The target is a DivIVA domain-containing protein from Actinomycetota, possibly a single domain of it, and the binder is an antibody Fv. The structures and binding effects reported here come from computation, not measurement.

Target sequence: MRFRKVGALGRGYDVGQVDAFIARALGGGVSSAEIRSVGFDLRLGGYQVSAVDAALDRLEDDALNGEREGDRRGLGERGFVRDVTAQAQVLRARLARPHGDRFARGSMWERAYDVEQVDLLCDDIAEYFDGGTALSPDDLRGAVFATRRGSRGYSERAVDRFVDRVVAVMGRVS

Starting design: VH: EVQLQESGPSLVKPSQTLSLTCSVTGDSISNKYWSWIRKFPGNKLEYMGYIRSDGDAYYHPSLKSRISITRDTSKNQHYLQLSSVTTEDTATYYCANFNGRYWGEGTLVTVSA VL: DIVLTQSPATLSVTPGDSVSLSCRASQSVEKNLHWYQQKSHESPRLLIKYASTSASGIPSRFSGSGSGTDFTLSINSVETEDFGMYFCQQYLSKPYTFGGGTKLEIK

Predicted complex (target, then binder):
């Protein structure tokens, strides 16, 4: 499976990381939880974020349907804790990216979120994972960012998906 | 722990350039945004601007013609320059991280003849 | 520019009193409003972020509320260490701006 690349000056997902993960997922070696939690580095000239995210959504749905058919036993307590910890580590890896580079930029003509305001919230999320702030799922769901045009902001889809994953992790540990 | 400390002259003559250094320990400046804020006599605060992780800066529009914020990532320092100062630039100058969690101790700069 | 108007300018109270400090924005800042405390000869200290979320290490007697244009910082049972200046700041629209401050002083 190949994806459209952004222009040479655009930032997109690392081609090698995406290709390796997709190859593993098509071979049946990836769970729905792994697909849900996967993250890729941003590179100049990488894969278009929206195309990869759409494919990941489809692969996650397919993997989830297969899991519901093949195994109904669940993960057990130790498997659950390991899964939540792995999800948190992926979220922390994205939070460790430099300010301005945490997410792909918006496509031209699309609405996007203000980079600085998203990075401010991301710093608060990082502090939450380090035990330093009383951040709640409602604070995240109620977050509002100024609108920017296209590449002047972060992709709304990328930010919204990340926030949803943070909220999901918060719900699993509380 | 992130710590910031301002340094520079405490007295500057009118029309000269005010130059301050913010030294940061406990974090790298290269991946984050860093701010300058000043507090005037009478307790008015002004957000002067910030430097981004790519080295570009944002400046308050009223200062844009005479302010410069730069950095040296090898020294883990960022700098404020304010040219053509007047007595109205007398203030305590602070550096801070972008989200306002960490502030320097502040340095009082007096502009007088 | 978004103007933040704080009232009252000065509030004289006795330790143990409960107080409310007001910040009003000239246009909506949604929930992008933060509160700082600054005591004499100290740097500003972040108290409340996003109108109502306590910053790390802030005593529970401090709470914030509001959205849009009207915001309140509440201090339940003022302690002697609470006297000083309080500032609101908006982070929605550049240039980012501060309120004029409220001085909390002993009666």
């Amino acid at each position: 499976m190949r994806f459209r690349k952004v222009g040479a000056l655009g930032r997109g997902y690392d081609v090698g990381q995406v290709d390796a993960f997709i190859a593993r997922a098509l071979g049946g070696g990836v769970s729905s939880a792994e697909i849900r939690s996967v993250g890729f580095d941003l590179r100049l000239g990488g894969y278009q974020v929206s195309a990869v995210d759409a494919a990941l959504d489809r692969l996650e749905d397919d993997a989830l349907n297969g899991e519901r058919e093949g195994d109904r036993r669940g993960l057990g307590e130790r498997g659950f804790v390991r899964d939540v910890t792995a999800q948190a580590q992926v979220l922390r890896a994205r939070l460790a990216r430099p300010h301005g580079d945490r997410f792909a930029r918006g496509s031209m003509w699309e609405r996007a979120y203000d980079v600085e305001q998203v990075d401010l919230l991301c710093d608060d999320i990082a502090e939450y994972f380090d035990g330093g702030t009383a951040l709640s799922p409602d604070d995240l769901r109620g977050a509002v960012f100024a609108t920017r045009r296209g590449s002047r902001g972060y992709s709304e889809r990328a930010v919204d998906r990340f926030v949803d994953r943070v909220v999901a992790v918060m719900g699993r540990v509380s | 722990e992130v710590q910031l400390q301002e340094s520079g002259p405490s007295l500057v003559k009118p029309s000269q350039t005010l130059s301050l250094t913010c030294s940061v320990t406990g974090d790298s400046i290269s991946n984050k945004y860093w701010s300058w804020i000043r507090k005037f006599p009478g307790n008015k605060l002004e957000y002067m601007g910030y430097i981004r992780s790519d080295g570009d800066a944002y400046y308050h529009p009223s200062l844009k013609s005479r302010i410069s914020i730069t950095r040296d990532t090898s020294k883990n320092q960022h700098y404020l320059q304010l040219s053509s100062v007047t007595t109205e630039d007398t203030a305590t100058y602070y550096c801070a991280n972008f989200n306002g969690r960490y502030w320097g101790e502040g340095t009082l700069v007096t502009v007088s003849a | 520019d978004i103007v933040l108007t704080q009232s009252p300018a000065t509030l004289s109270v006795t330790p143990g009193d409960s107080v409310s400090l007001s910040c009003r924005a000239s246009q909506s800042v949604e929930k992008n409003l933060h509160w700082y405390q600054q005591k004499s000869h100290e740097s500003p200290r972040l108290l409340i972020k996003y109108a109502s979320t306590s910053a790390s290490g802030i005593p529970s007697r401090f709470s914030g509320s509001g959205s849009g244009t009207d915001f309140t910082l509440s201090i339940n049972s003022v302690e002697t260490e609470d006297f000083g200046m309080y500032f609101c700041q908006q982070y929605l629209s550049k240039p980012y701006t501060f309120g004029g401050g409220t001085k909390l002083e002993i009666k």

Numbering runs sequentially along each chain. Binder residues are marked HC (heavy chain) or LC (light chain), and unmarked residues are the target's.

The starting Fv sits across an acidic helix and nearby loops. CDR-H1 lies along the loop bearing Pro98 and His99, while HC Phe98 and LC Tyr91 cover Leu120 on the helix. LC Lys94, LC Lys49 and HC Arg101 form salt bridges to the helix's carboxylates, and CDR-L2 reaches Gly132 and Asp139. Each mutant is built on the best design so far, called the template.

## Mutant 1

Here HC Y33T, HC R101V, LC N32F and LC Y91A are examined together. HC Tyr33 contacts His99 and Glu116, HC Arg101 pairs with Glu127, LC Asn32 grazes Val144, and LC Tyr91 touches Gln117 and Leu120. Predicted binding is greatly diminished.

No reliable pose emerges. Losing two aromatic rings and a salt bridge at once may be too much, but the blame cannot be divided.

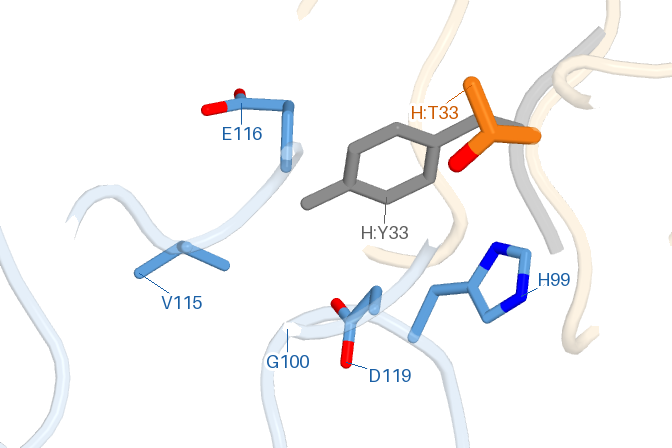
HC Y33T overlaid on the template's pose near His99 and Glu116, with the old side chain gray, the new one orange and target residues blue. Throughout, dashed lines are the polar contacts of just the one model drawn; a bond that most other predictions lack is treated as absent in the text.

## Mutant 2

HC N31R changes a CDR-H1 residue that rests on Pro98 and shares a main-chain hydrogen bond with His99. Per the model, it probably does not alter affinity.

Arginine keeps both contacts and adds a hydrogen bond to the Ala96 backbone, perhaps too exposed to be worth much. The template stays.

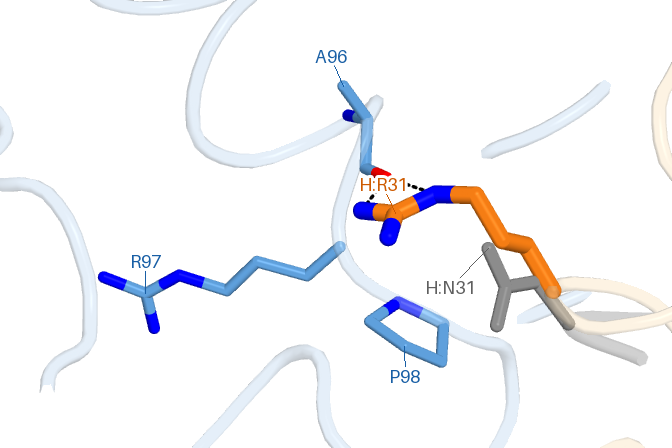
HC N31R beside Ala96, Arg97 and Pro98.

## Mutant 3

Next are HC Y50T and HC F98W. HC Tyr50 lies against Glu116 and hydrogen-bonds to it, while HC Phe98 covers Glu116 and Leu120. The mutant is predicted to bind much like the template, which is kept.

Threonine makes no lasting contact, whereas tryptophan retains the packing and extends it to Asp119. A loss and a gain may cancel, or both may be minor.

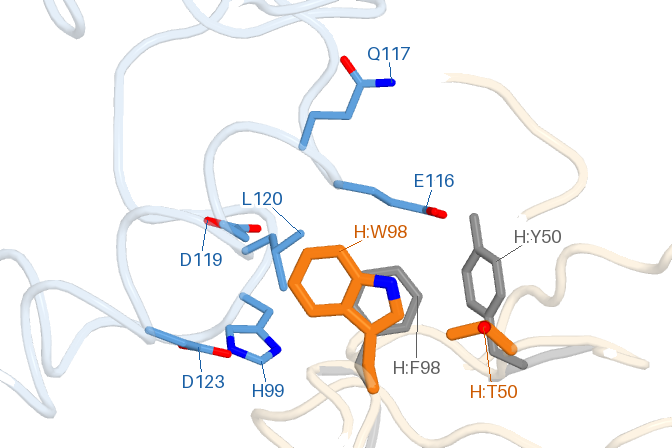
HC F98W and HC Y50T near Glu116, Asp119 and Leu120.

## Mutant 4

HC K32T and HC Y33H replace two residues that lean on His99, with the tyrosine also touching Glu116. Set against the template, the mutant's computed binding is inferior.

Its placement is uncertain. The shorter side chains plausibly cover His99 less well, though either mutation could be responsible.

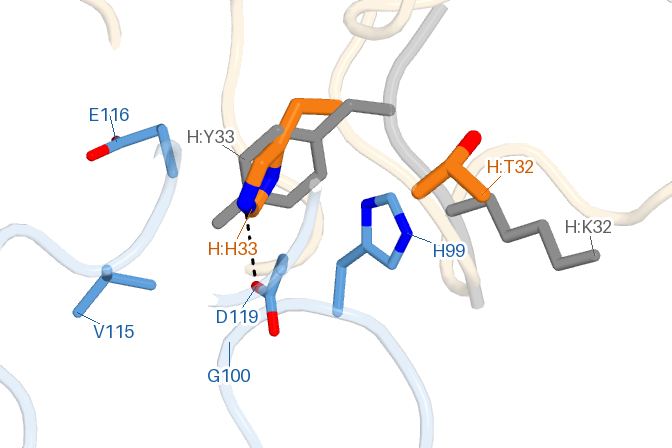
HC Y33H and HC K32T near His99, Gly100 and Glu116.

## Mutant 5

LC Y91K replaces the CDR-L3 tyrosine that packs on Leu120 and bonds to Gln117 through its backbone. With lysine introduced, predicted affinity falls.

The model finds no dependable pose. In this template, a flexible, charged side chain may leave the hydrophobic Leu120 short of cover.

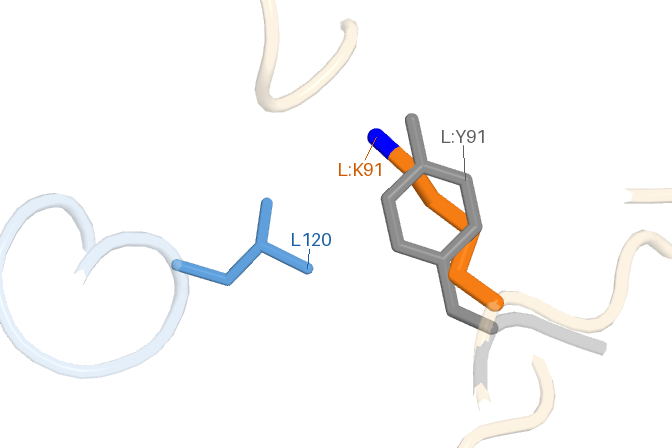
LC Y91K next to Leu120.

## Mutant 6

LC Y91W alters the same tyrosine over Leu120, and LC K94N replaces a lysine paired with Glu116. The predicted outcome is a complex of about the same stability, so the template stands.

Tryptophan still covers Leu120, but the Gln117 bond is gone and asparagine finds no steady partner. Aromatic cover seems sufficient here, and the salt bridge appears dispensable in this combination.

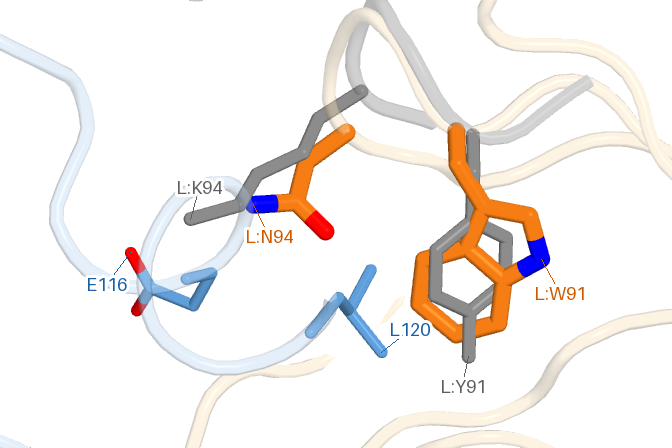
LC Y91W and LC K94N with Leu120 and Glu116.

## Mutant 7

Here HC S53A and LC S56Y are examined. The serines hydrogen-bond to the backbones of His99 and Gly132, respectively. Predicted binding is essentially unaffected, and neither mutation is kept.

Each new residue rests against its predecessor's partner. Packing apparently substitutes for these hydrogen bonds.

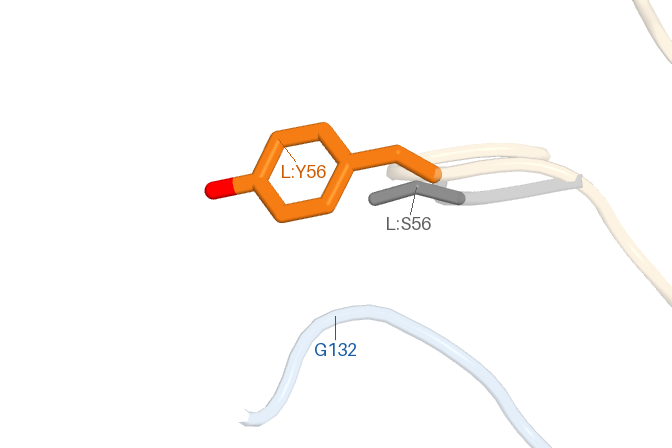
LC S56Y beside Gly132.

## Mutant 8

HC R101N replaces the CDR-H3 arginine that lies against Glu127 and forms a salt bridge with it. Per the model, affinity probably changes little, and the template remains.

The new asparagine only brushes Glu127, but nearby HC Asn99 gains contacts with Leu120 and Asp123, including a hydrogen bond to the latter. These may offset the lost charge pair.

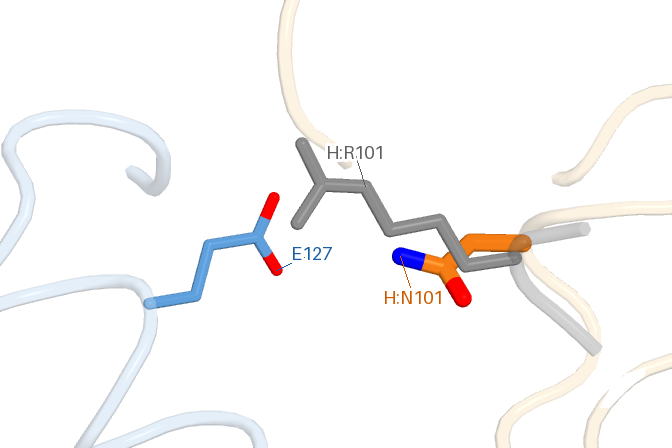
HC R101N beside Glu127.

## Mutant 9

HC Y50Q changes the CDR-H2 tyrosine that both packs on Glu116 and hydrogen-bonds to it. This mutant is predicted to bind far more tightly and becomes the template.

Glutamine keeps the hydrogen bond without the ring. HC Phe98 now also reaches His99 and Asp119, and LC Asn32 settles on Gln117, while contacts with Glu127, Val144 and Asp139 loosen. A slimmer side chain may let the center seat better. Threonine, paired with HC F98W, brought no gain, so glutamine's polar reach may matter too.

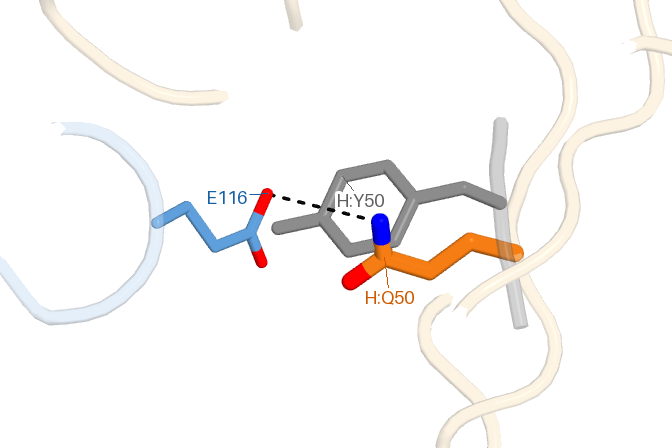
HC Y50Q beside Glu116.

## Mutant 10

HC N99R changes a CDR-H3 residue that now only skims Leu120, Asp123 and Glu127. Set against the template, its predicted binding is far inferior.

No trustworthy pose is found. Although the nearby carboxylates should attract arginine, there may be too little room for it against the helix.

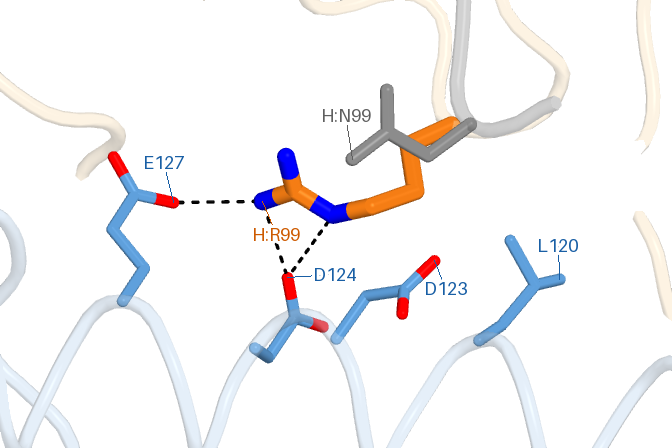
HC N99R among Leu120, Asp123, Asp124 and Glu127.

## Mutant 11

LC N32L replaces the CDR-L1 asparagine resting on Gln117. With leucine introduced, computed affinity holds steady, and the template is retained.

Leucine packs on Gln117 too, suggesting that size matters more than polarity here. Added contacts elsewhere, with Glu127 and Asp124, bring no clear benefit.

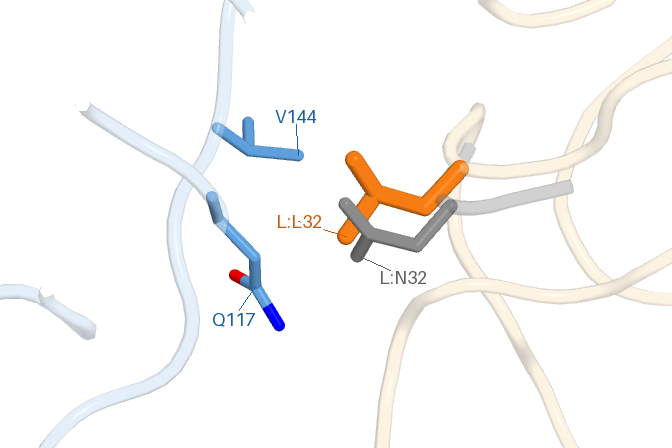
LC N32L near Gln117 and Val144.

## Mutant 12

HC N31D and HC K32G change residues lying along Pro98 and His99, HC Q50Y restores tyrosine at the Glu116 contact, and LC T53S alters a residue grazing Asp139. The predicted outcome is a strongly destabilized complex.

The pose is unresolved. Undoing HC Y50Q probably contributes, as may lost His99 packing and added negative charge near an acidic surface, but these effects are not separated.

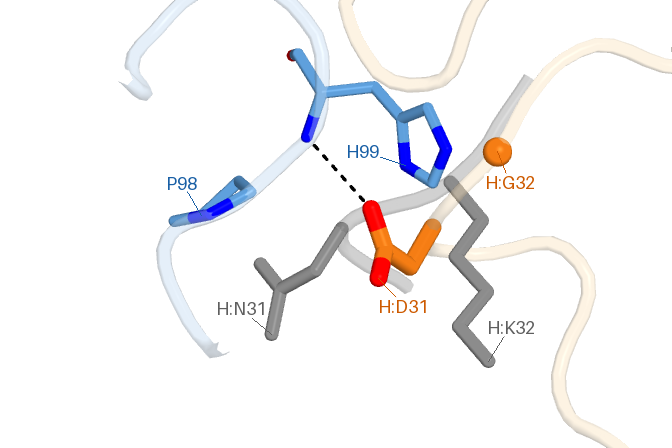
HC N31D and HC K32G beside Pro98 and His99.

## Mutant 13

Here HC S53A, HC F98I, LC Y50K and LC K94L are examined. HC Ser53 bonds to His99, and HC Phe98 spans His99, Glu116, Asp119 and Leu120. LC Tyr50 meets Ala143 and Val144 in this template, and LC Lys94 pairs with Glu116. Predicted binding is sharply diminished.

There is no credible pose to inspect. HC S53A was tolerated in an earlier pair, so the two lost rings and the leucine near Glu116 are likelier suspects.

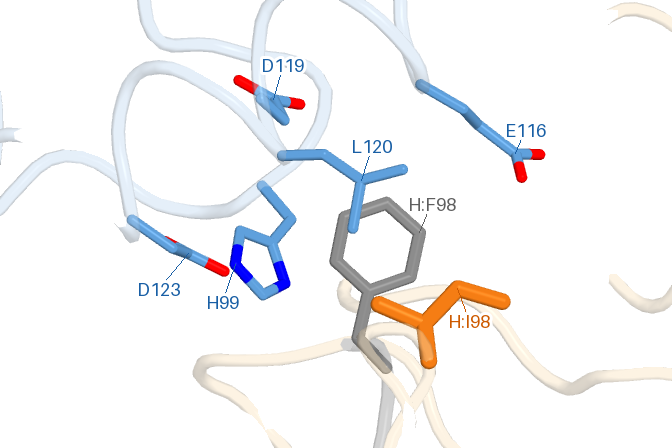
HC F98I overlaid on the template's pose among His99, Glu116, Asp119 and Leu120.

## Mutant 14

LC T53I changes the threonine at the fringe of Asp139, and LC L92S changes a leucine whose backbone bonds to Gln117 and Arg148. Per the model, the pair probably boosts affinity, and both mutations enter the template.

Isoleucine packs on Leu135 and Asp139, and serine preserves the backbone bonds. LC Asn32 gains a hydrogen bond to Gln117, and LC Glu30 returns to Val144. Added nonpolar contact or reduced crowding could explain the gain, since neither mutation is tested alone.

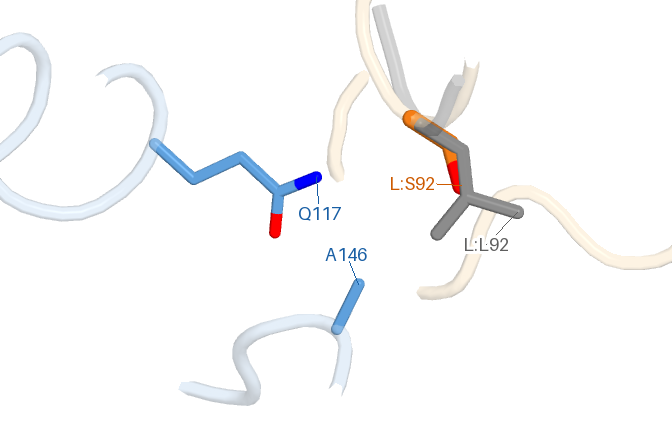
LC L92S near Gln117 and Ala146.

## Mutant 15

LC K94Y replaces the CDR-L3 lysine in the salt bridge with Glu116. The mutant is predicted to bind much more loosely and is dropped.

Tyrosine packs on Glu116 and hydrogen-bonds to it, while HC Phe98 slips off Asp119. Asparagine was tolerated here in Mutant 6, so lost charge alone is an incomplete explanation. The ring may crowd the site, or this template may rely more on the salt bridge.

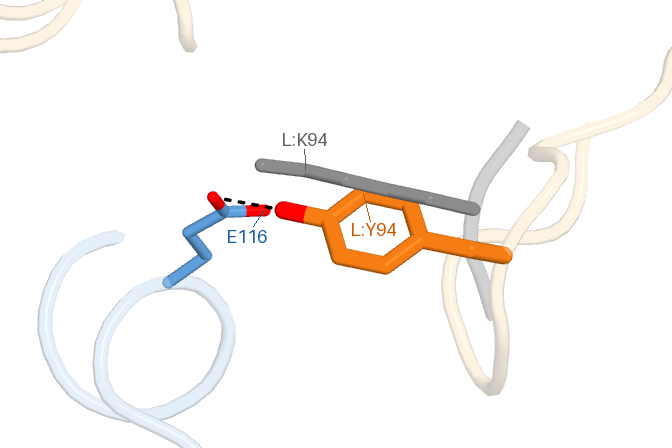
LC K94Y beside Glu116.

## Mutant 16

This mutant combines HC N31R, LC N32L, LC Y91K and LC Y96W. HC Asn31 lies along Pro98 and His99, LC Asn32 bonds to Gln117, LC Tyr91 covers Gln117 and Leu120, and LC Tyr96 hydrogen-bonds to Glu116. Set against the template, its predicted binding is superior, and all four mutations are kept.

Arginine again reaches the Ala96 backbone, and leucine rests on Gln117. Lysine makes only glancing contact, but tryptophan now packs on Leu120. LC Lys49 and LC Tyr50 gain hydrogen bonds, while HC Gln50 loses its bond to Glu116.

On earlier templates, HC N31R and LC N32L were each neutral and LC Y91K was harmful. Tryptophan may replace the cover that LC Tyr91 gave Leu120, though no mutant isolates it.

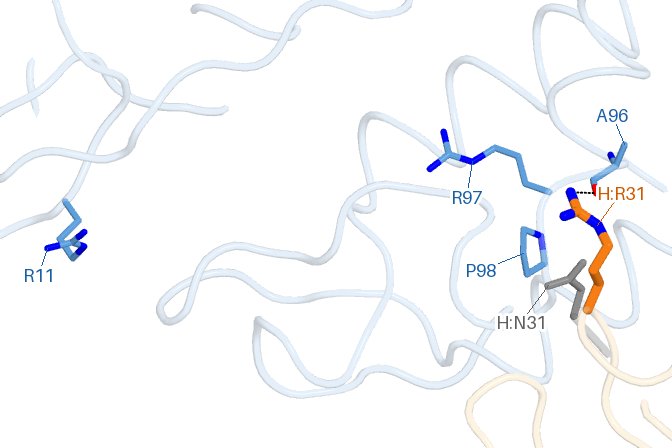
HC N31R near Arg11, Ala96, Arg97 and Pro98.

## The final design

Mutant 16 is the best design overall, with a confidently modeled interface and far stronger predicted binding than the start. It carries HC N31R and Y50Q, plus LC N32L, T53I, Y91K, L92S and Y96W.

Final sequence: VH: EVQLQESGPSLVKPSQTLSLTCSVTGDSISRKYWSWIRKFPGNKLEYMGQIRSDGDAYYHPSLKSRISITRDTSKNQHYLQLSSVTTEDTATYYCANFNGRYWGEGTLVTVSA VL: DIVLTQSPATLSVTPGDSVSLSCRASQSVEKLLHWYQQKSHESPRLLIKYASISASGIPSRFSGSGSGTDFTLSINSVETEDFGMYFCQQKSSKPWTFGGGTKLEIK

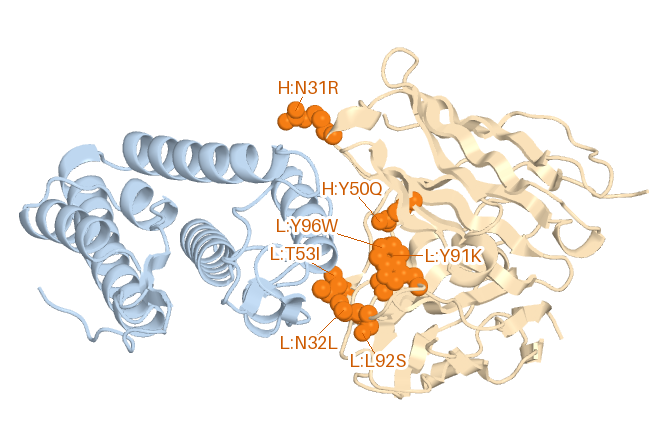
The whole final complex, with the target pale blue, the binder pale orange and side chains that differ from the start as orange spheres.

## What the target wants

The predictions favor aromatic cover over Leu120, supplied by HC Phe98 together with a ring at LC position 91 or 96. On the Pro98–His99 loop, they favor keeping HC Lys32 and HC Tyr33 for packing, supported by main-chain hydrogen bonds.

Around Glu116, they favor slender polar or basic side chains. Glutamine at HC position 50 gives the clearest single gain, and LC Lys94 and HC Arg52 provide the final salt bridges. Farther along the helix, LC Lys49, LC Tyr50 and a compact HC Asn99 engage Asp124 and Glu127. Isoleucine at LC position 53 and serine at LC position 92 are favored as a pair, while HC positions 31, 53 and 101 and LC positions 32 and 56 tolerate some change.

The predictions disfavor arginine at HC position 99, tyrosine at LC position 94, shortening HC Lys32 and HC Tyr33 together, and removing a ring from Leu120 without supplying another. Positive charge suits this acidic surface only where it appears to have room.